User: The target is a bacterial protein containing an HMA (heavy-metal-associated) domain.

Target sequence: MKPFISLLTSLLLFAVSPGWAGAPQVVEIEVTGMTCPFCVYGTEKKLNKLQGVESADVSLKNKRARIFMKQGKSADLKAIRKAIVDAGFTPGEVIFQPDGSAK

The starting binder is an antibody Fv: VH: QVQLVQSGAEVKETGESLNISCKVSGNSSTDYIISWVRQMPGNGLEWMGRILLENSLINYRPSFQGHVTISADKSTSTAYLQWRSLKASDTAMYYCARDTYDDDPEVSGYFGTDIWGQGTMVTVSS VL: EIVMTQSPLTLPVTPGAPASISCRSSQSILRANGNTYLDWYLQKPGQSPQLLIYLVSNRASGVPDRFSGSGSGTDFTLKISRVEAEDVGVYYCMQNLDTRDFGQGTRLEIK

The predicted pose of the binder on its target:
């Protein structure tokens, strides 16, 4: 008879690893009206304050925002567009939505 | 009470270097945006550029880019304006001022440029 | 860069009388958030500039209610309902989009 504590430990390790169902969502959206580095900074700050957002990367050169969602959080495009408007700029087309997005 | 305290008046010759400072006093925050504003004798106000103390993000007026250097020391809450080689046309009063910025969608954080330093007079003789 | 044009450049005023200063921008200074980034500053003799009005019409903290701002599009006005001796100085409008551009200044004088 072999009650293996090591088998239970191994099962726990494997169970923890598969807990990540797919990559976090990433949204890429056009942003127009940004003309300086402080426009980028302000837009990133407003996007970073959104519920479920891990981080935002705003590019002045490419006139785009990339919004990285926290694990298990879905992007809210309405809230993302509103944050861009509130920063003083104009949201455009969504260029990229990742697989796994139900919306 | 937050104050911007500038370094003292400077009397220089053409070709000399100069570094003037603007220290944020009475607050330990590093999220300040500091602008530099020039006022030549008998003239109006001219914005030169700004820096975010938190990360040294800089925005120059194009006509000043390459002619002055704006920098900051986050650990001392101090912004700097530097010349490598002064010209007689650099004779002016230089102000630092705190800009505000809106960073909250529910509450406006923009209140203009609401705090000004006392000014640093720079005199450059040829 | 945006050209800010003030008028008049010199404004002599009788004490207690109203004053009005015009500022025109060479292009719109409106952002998508609906804010127009037009501010007014006063530089009293021998002093640093001080903020009076931000976002067209908002008085800064401690600014008396005899100061008011208005305007839309590219045309803006600062009004002083009753000029006092302490109001003497140079008034600047400023736009605050990318760069910051001041008007030439309006020198308010008591006659």
């Amino acid at each position: 008879m072999k009650p293996f504590i090591s088998l239970l430990t191994s099962l726990l390790l494997f169970a923890v690893s598969p807990g990540w169902a797919g990559a976090p969502q990433v949204v890429e959206i056009e942003v127009t009206g940004m003309t300086c580095p402080f426009c980028v900074y302000g837009t990133e700050k407003k996007l970073n304050k959104l519920q479920g957002v891990e981080s935002a990367d705003v590019s002045l050169k490419n006139k785009r925002a990339r919004i990285f969602m926290k694990q298990g959080k879905s992007a809210d495009l309405k809230a993302i567009r509103k944050a861009i408007v509130d920063a003083g700029f104009t949201p455009g087309e969504v260029i990229f939505q990742p697989d796994g997005s139900a919306k | 009470q937050v104050q911007l305290v500038q370094s003292g008046a400077e009397v220089k010759e053409t070709g000399e270097s100069l570094n003037i400072s603007c220290k944020v006093s009475g607050n330990s925050s590093t999220d300040y945006i500091i602008s530099w504003v020039r006022q030549m004798p008998g003239n109006g106000l001219e914005w030169m550029g700004r820096i975010l103390l938190e990360n040294s993000l800089i925005n120059y007026r194009p006509s000043f880019q390459g002619h002055v250097t704006i920098s900051a020391d986050k650990s001392t809450s101090t912004a700097y304006l530097q010349w490598r080689s002064l010209k007689a046309s650099d004779t002016a009063m230089y102000y630092c001022a705190r800009d505000t910025y809106d960073d909250d969608p529910e509450v406006s954080g923009y209140f203009g440029t609401d705090i000004w330093g006392q000014g640093t007079m720079v005199t450059v003789s040829s | 860069e945006i050209v800010m044009t003030q008028s008049p450049l010199t404004l002599p005023v009788t004490p207690g009388a109203p004053a009005s200063i015009s500022c025109r921008s060479s292009q719109s200074i409106l952002r998508a958030n609906g804010n127009t980034y037009l501010d007014w500053y006063l530089q009293k003799p021998g002093q640093s500039p001080q903020l009076l009005i931000y976002l067209v019409s908002n008085r800064a903290s401690g600014v008396p209610d005899r100061f008011s701002g208005s305007g839309s599009g590219t045309d803006f006005t600062l009004k002083i309902s009753r000029v006092e001796a302490e109001d003497v100085g140079v008034y600047y409008c400023m736009q605050n989009l990318d760069t910051r551009d001041f008007g030439q200044g309006t020198r308010l004088e008591i006659k």

Where does it sit?

Model: It covers the target's helix running from Pro37 through Lys49, a second helix carrying Asp86, and the neighbouring loops at Thr35 and Gly88. Numbering is sequential along each chain rather than by an antibody scheme. All structures here, and all verdicts on whether binding rises, falls or holds, are computed rather than measured.

User: In the first trial, do heavy-chain Asp102→Met with light-chain Leu30→Val and Arg100→Met do anything to binding?

Model: Not really; they are predicted to be neutral, so the start remains the running best. Heavy-chain residue 102 trades a salt bridge with target Lys46 for packing on target Tyr41. Heavy-chain Asp103 loses its salt bridges to target Lys45 and Lys49, while heavy-chain Tyr101 gains target Phe38. New packing may offset the lost charge pairs. Neither light-chain position makes steady contact.

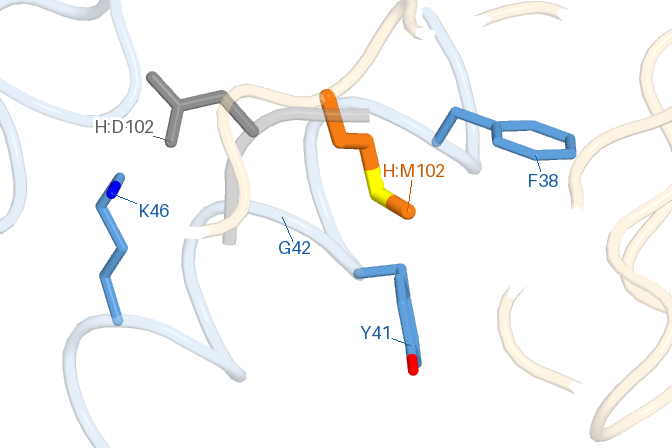
Heavy-chain Asp102→Met near target Phe38, Tyr41 and Lys46, with the old side chain gray, the new one orange and the target blue. These views use one predicted model apiece and draw its polar contacts as dashes; some don't hold up in repeat predictions, and the text doesn't count them.

User: Are heavy-chain Leu52→Phe and Asp103→Val deleterious?

Model: Yes, severely so in the prediction, and both are dropped. Heavy-chain Leu52 packs on target Phe38 and Tyr41, where a ring may be too bulky. Valine at heavy-chain 103 cannot pair with target Lys45 and Lys49 as aspartate does. The variant has no reliable pose, so either swap could be responsible.

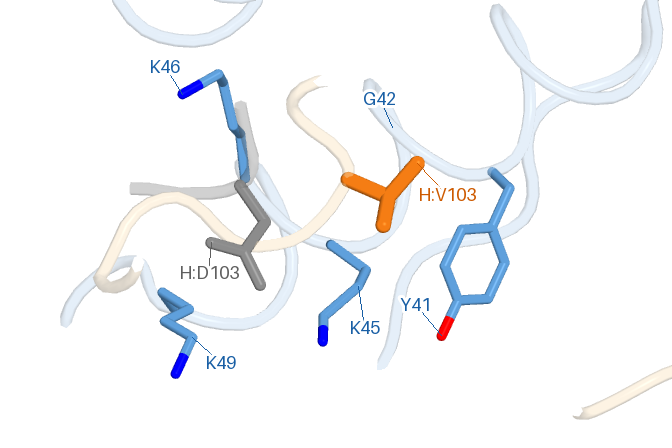
Heavy-chain Asp103→Val beside target Lys45, Lys46 and Lys49.

User: Sort heavy-chain Glu54→Phe with light-chain Asn33→Ser: stronger binder, weaker binder or no change?

Model: A much weaker predicted binder, which is set aside. Heavy-chain Glu54 hydrogen-bonds to target Tyr41, which phenylalanine cannot do. Light-chain Asn33 bonds to the backbone of target Val85 and Asp86, and serine has less reach. The new placement is too uncertain to show which change matters.

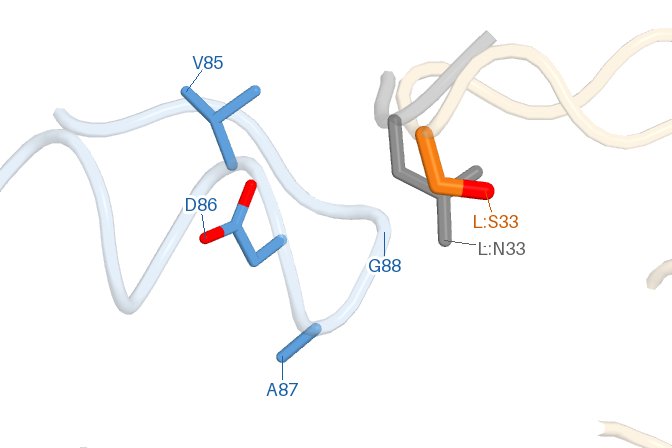
Light-chain Asn33→Ser beside target Val85, Asp86 and Gly88.

User: Tell me whether heavy-chain Ile33→Phe with light-chain Asp98→Ser binds better or worse than the running best.

Model: Far worse, as modelled, so neither stays. Heavy-chain Ile33 rests against target Phe38, and a larger side chain may crowd it. Light-chain Asp98 hydrogen-bonds to target Thr35 and touches target Cys36; serine may fall short of them. No dependable pose confirms either idea.

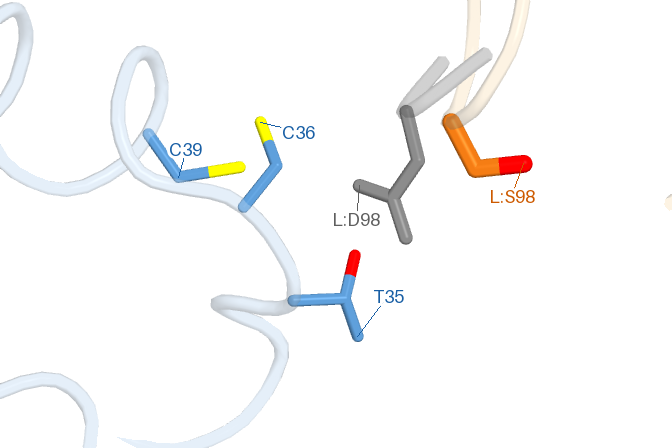
Light-chain Asp98→Ser near target Thr35 and Cys36, with the variant laid onto the earlier design's pose.

User: With heavy-chain Leu57→Ile and Pro105→Glu plus light-chain Asp98→Asn, would the complex be more or less stable?

Model: Less stable by prediction, and the running best stands. Heavy-chain Leu57 lies across target Pro37, Phe38 and Tyr41, where isoleucine's branching may fit differently. Heavy-chain Pro105 touches target Asp86, which could repel a glutamate. Asparagine keeps the size of light-chain Asp98 but loses its charge. The variant's contacts are unresolved.

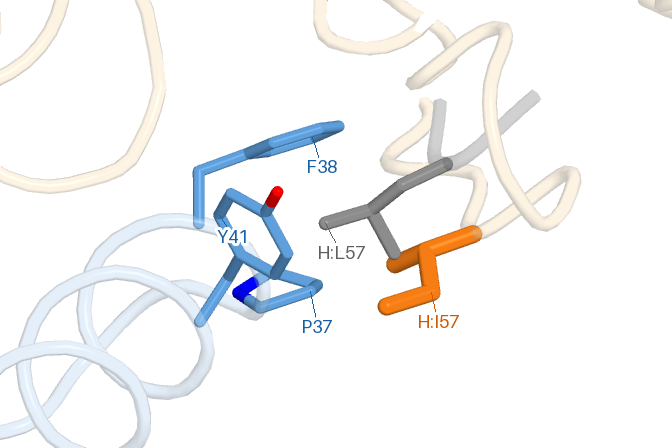
Heavy-chain Leu57→Ile beside target Pro37, Phe38 and Tyr41.

User: Do heavy-chain Asp102→Met and light-chain Arg100→Met, on their own, leave affinity intact?

Model: Yes, predicted affinity is intact, though the pair is not adopted. Heavy-chain Met102 now packs on target Phe38 and Phe89 instead of pairing with target Lys46. Heavy-chain Asp103 again loses its salt bridges, while heavy-chain Glu106 gains one with target Lys49. The loop seems able to rearrange, and comparison with the first trial suggests light-chain Leu30→Val matters little.

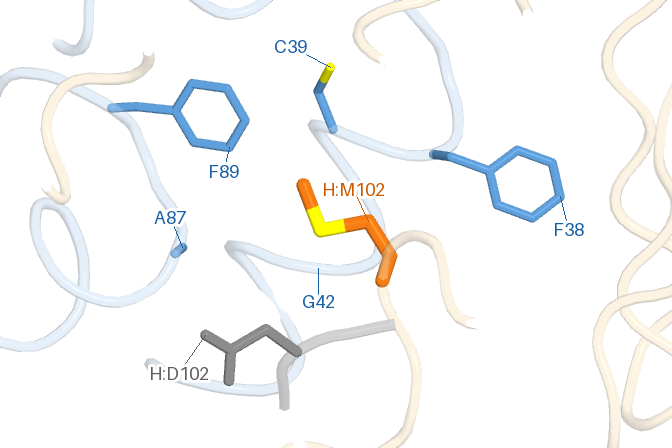
Heavy-chain Asp102→Met near target Phe38 and Phe89, with the old binder laid onto the new pose.

User: Do heavy-chain Asp102→Lys and light-chain Arg31→Gln affect binding?

Model: Yes, they are predicted to weaken it and are discarded. Heavy-chain 102 tolerates uncharged methionine, but lysine would bring a positive charge toward target Lys46. Glutamine also shortens light-chain Arg31, which lies against target Gly88 and Phe89. Both explanations are inferences, since the variant cannot be placed reliably.

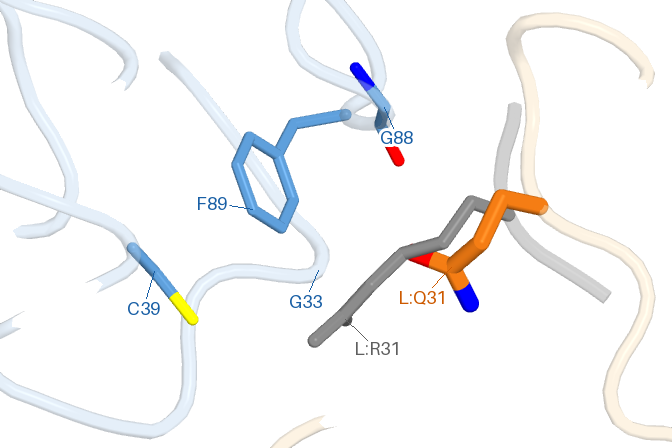
Light-chain Arg31→Gln near target Gly88 and Phe89.

User: Is combining heavy-chain Arg50→Tyr and Leu52→Val with light-chain Asp98→Glu harmful?

Model: Yes, the predicted harm is large, and none is kept. Heavy-chain Arg50 and Leu52 both pack on target Phe38, so a rigid ring and a shorter branch would reshape its surroundings. Glutamate preserves the charge of light-chain Asp98 but may overshoot target Thr35. No clear pose emerges to separate these effects.

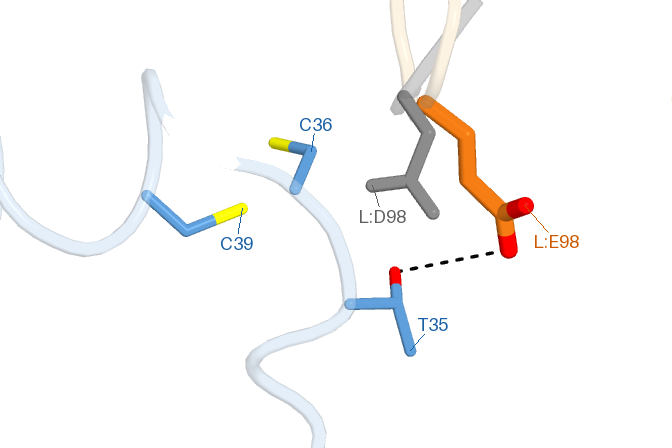
Light-chain Asp98→Glu near target Thr35, Cys36 and Cys39.

User: Which bin fits heavy-chain Ile58→Leu with light-chain Arg31→Gly and Asn33→Tyr: stronger, weaker or no change?

Model: Much weaker, the prediction says, so the running best holds. Heavy-chain Ile58 only grazes target Pro37 and Phe38. At light-chain 31, glycine removes the side chain lying on target Gly88 and Phe89, while tyrosine at light-chain 33 adds bulk close to the target backbone. That loop is the likelier cause, though the pose is uncertain.

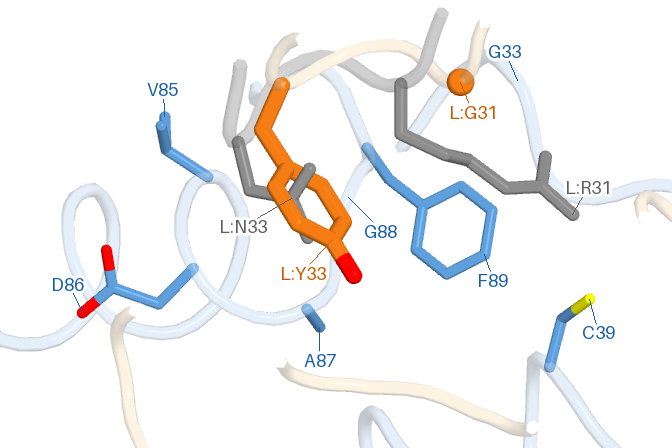
Light-chain Asn33→Tyr and Arg31→Gly near target Asp86, Gly88 and Phe89.

User: Do heavy-chain Tyr101→Met with light-chain Ala32→Leu and Asp98→His leave binding better or worse?

Model: Far worse in the model, and all are left behind. Heavy-chain Tyr101 packs on target Gly42, whose lack of a side chain can accommodate a flat ring. Light-chain Ala32 bonds backbone to backbone with target Gly88, perhaps leaving no room for leucine. Histidine alters both shape and charge beside target Thr35. Where the variant would sit is unclear.

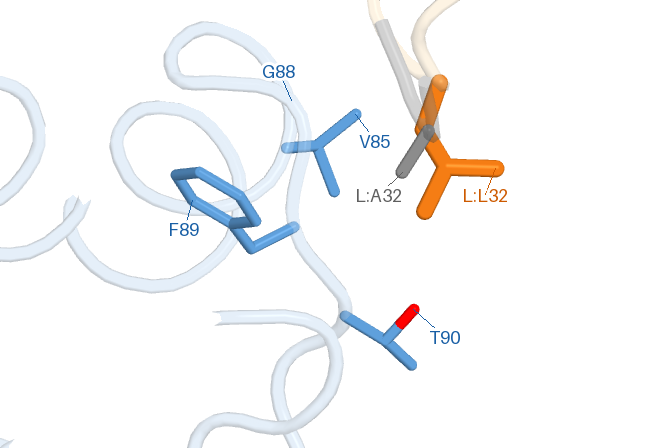
Light-chain Ala32→Leu beside target Gly88, Phe89 and Thr90.

User: If heavy-chain Val107→Thr and Gly112→Leu went in with light-chain Arg100→Met, would the complex be more or less stable?

Model: More stable, as computed, and this becomes the running best. None of the three positions previously makes steady contact. Heavy-chain Thr107 now forms a backbone-mediated hydrogen bond with target Lys46, while the other two stay out of contact.

Elsewhere, heavy-chain Asp31 gains a salt bridge to target Lys45, heavy-chain Ile33 reaches target Tyr41, and heavy-chain Tyr101 packs on target Lys46. Heavy-chain Glu54 and Leu57 release target Tyr41, and light-chain Asn33 loses its bond to target Val85. The long heavy-chain loop may settle more favorably, but no single swap can be credited.

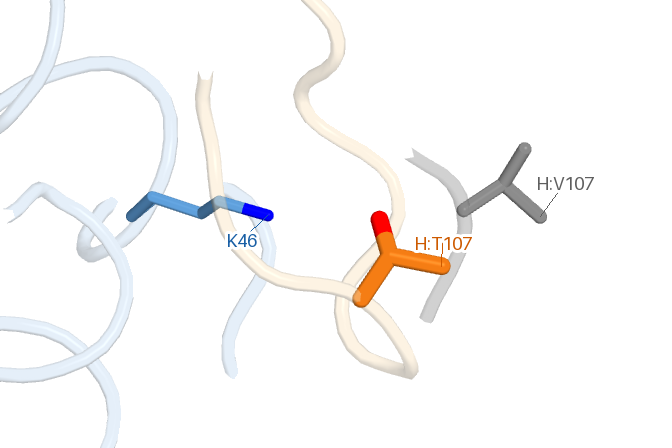
Heavy-chain Val107→Thr beside target Lys46.

User: On that design, do heavy-chain Leu52→Phe and Ile58→Pro with light-chain Arg31→Tyr preserve affinity?

Model: No, predicted affinity drops sharply, and they are rejected. Phenylalanine at heavy-chain 52 may again crowd target Phe38 and Tyr41, and proline could distort the nearby binder backbone. Tyrosine replaces the flexible light-chain Arg31 against target Gly88 and Phe89. Without a trustworthy pose, these remain possibilities.

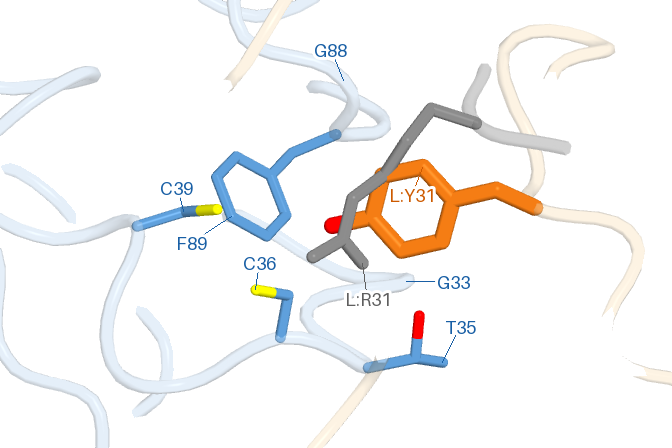
Light-chain Arg31→Tyr near target Cys36, Gly88 and Phe89.

User: Does heavy-chain Phe111→Pro with light-chain Arg31→Ser and Asn33→Phe change binding at all?

Model: Yes, it greatly weakens predicted binding and is not carried forward. Heavy-chain Phe111 packs on target Phe38 and Tyr41, an aromatic contact proline cannot reproduce. Serine would cover less of target Phe89, and phenylalanine at light-chain 33 is bulky for a spot against target Asp86 and Gly88. The model settles on no convincing arrangement.

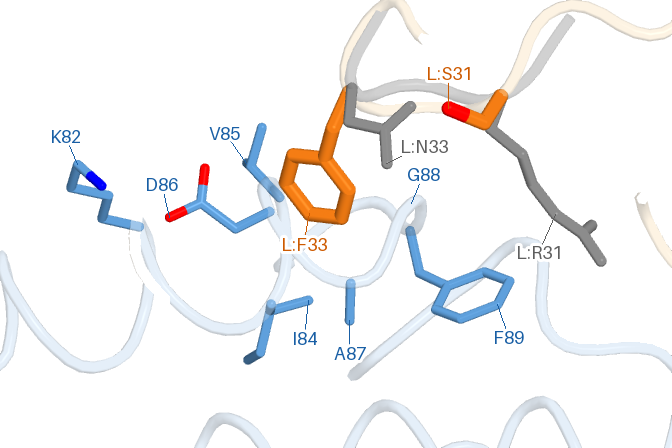
Light-chain Asn33→Phe and Arg31→Ser near target Asp86, Gly88 and Phe89, with the variant laid onto the earlier design's pose.

User: Are heavy-chain Tyr101→Asn and Asp104→Lys with light-chain Asp98→Thr deleterious?

Model: Yes, strongly so by prediction, leaving the running best unchanged. Heavy-chain Tyr101 now spans target Tyr41, Gly42, Lys45 and Lys46 and bonds to the Gly42 backbone; asparagine offers far less surface. Lysine at heavy-chain 104 could repel target Lys46, and threonine removes the carboxylate beside target Thr35. The new contacts cannot be determined.

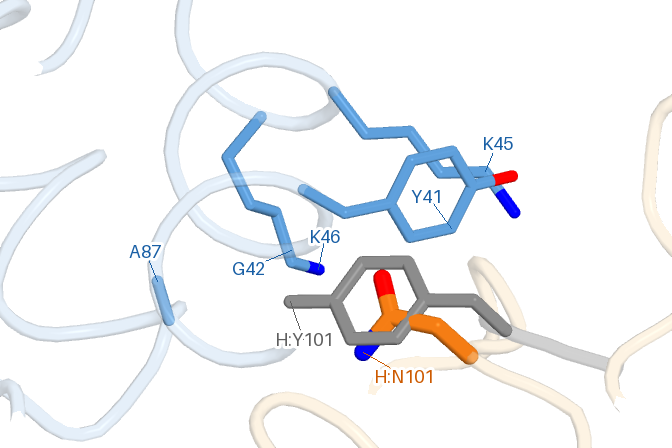
Heavy-chain Tyr101→Asn beside target Tyr41, Gly42, Lys45 and Lys46.

User: Sort light-chain Asn33→Asp with Thr99→Ile: stronger, weaker or no change?

Model: A stronger predicted binder, and the new running best. Light-chain Asp33 keeps its packing on target Gly88 but loses asparagine's contact and hydrogen bond with target Asp86. Light-chain 99 makes no steady contact before or after. Heavy-chain Thr107 gains a backbone-mediated bond with target Asp86, heavy-chain Pro105 reaches target Leu50, and heavy-chain Tyr101 leaves target Tyr41. The swapped residues' own contacts do not explain the gain, which may come from this shift in the heavy chain.

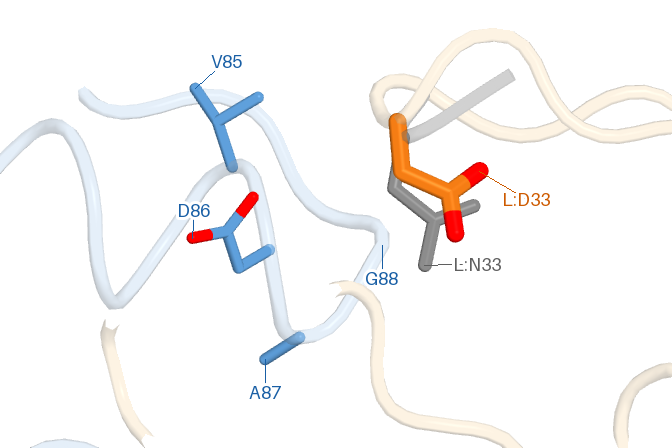
Light-chain Asn33→Asp beside target Val85, Asp86 and Gly88.

User: Is heavy-chain Asp103→Val and Gly109→Arg with light-chain Arg31→Gln better or worse than the running best?

Model: Far worse, as predicted, so none is retained. Heavy-chain Asp103 packs on target Lys45 and Lys49, which probably suit an acid better than valine. Heavy-chain Gly109 bonds backbone to backbone with target Asp86, an approach arginine could obstruct. Light-chain Arg31 is again shortened beside target Phe89. No firm pose shows which matters most.

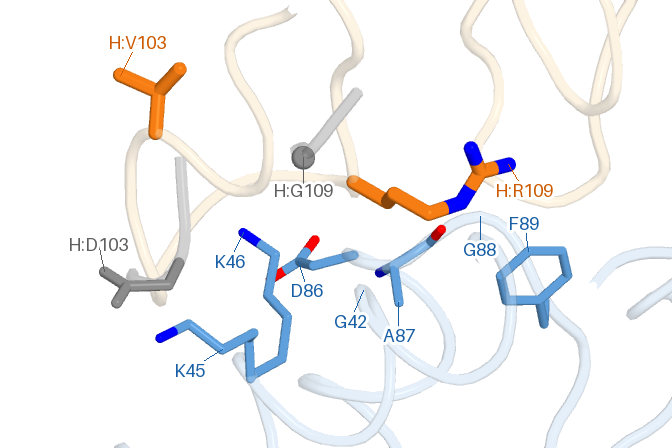
Heavy-chain Asp103→Val and Gly109→Arg near target Lys45, Lys46 and Asp86, with the variant laid onto the earlier design's pose.

User: Which design is best overall?

Model: The one carrying heavy-chain Val107→Thr and Gly112→Leu with light-chain Asn33→Asp, Thr99→Ile and Arg100→Met. It is predicted to bind far better than the start, with a confidently modelled interface.

Its sequences: VH: QVQLVQSGAEVKETGESLNISCKVSGNSSTDYIISWVRQMPGNGLEWMGRILLENSLINYRPSFQGHVTISADKSTSTAYLQWRSLKASDTAMYYCARDTYDDDPETSGYFLTDIWGQGTMVTVSS VL: EIVMTQSPLTLPVTPGAPASISCRSSQSILRADGNTYLDWYLQKPGQSPQLLIYLVSNRASGVPDRFSGSGSGTDFTLKISRVEAEDVGVYYCMQNLDIMDFGQGTRLEIK

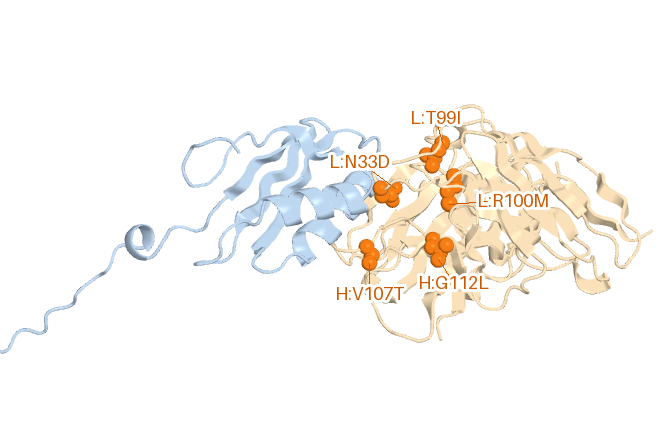
The whole final complex, with the target pale blue, the binder pale orange and side chains that differ from the start as orange spheres.

User: What does this target want from a binder?

Model: The predictions favor a close-fitting, largely nonpolar cradle around target Phe38 and Tyr41, supplied by heavy-chain Ile33, Leu52, Leu57 and Phe111, with Arg50 and Asn59 alongside. They favor an aromatic heavy-chain Tyr101 over target Gly42, and acidic residues such as heavy-chain Asp31 and Asp103 near target Lys45 and Lys49, although heavy-chain 102 tolerates methionine.

Backbone-mediated bonds to target Lys46 and Asp86 involve heavy-chain Asp102, Asp104, Thr107 and Gly109. At target Gly88 and Phe89, the favored light-chain arrangement is a long Arg31, a small Ala32 and a compact Asp33, with light-chain Asp98 meeting target Thr35.

The predictions disfavor resizing the cradle, adding bulk where backbones meet, and placing lysines near the target's lysines. Every variant replacing light-chain Arg31 or Asp98 also fares worse, though always with other swaps, so these cautions are inferences. Both gains come from combinations that leave the central packing residues in place and change positions at or beyond the interface's edge.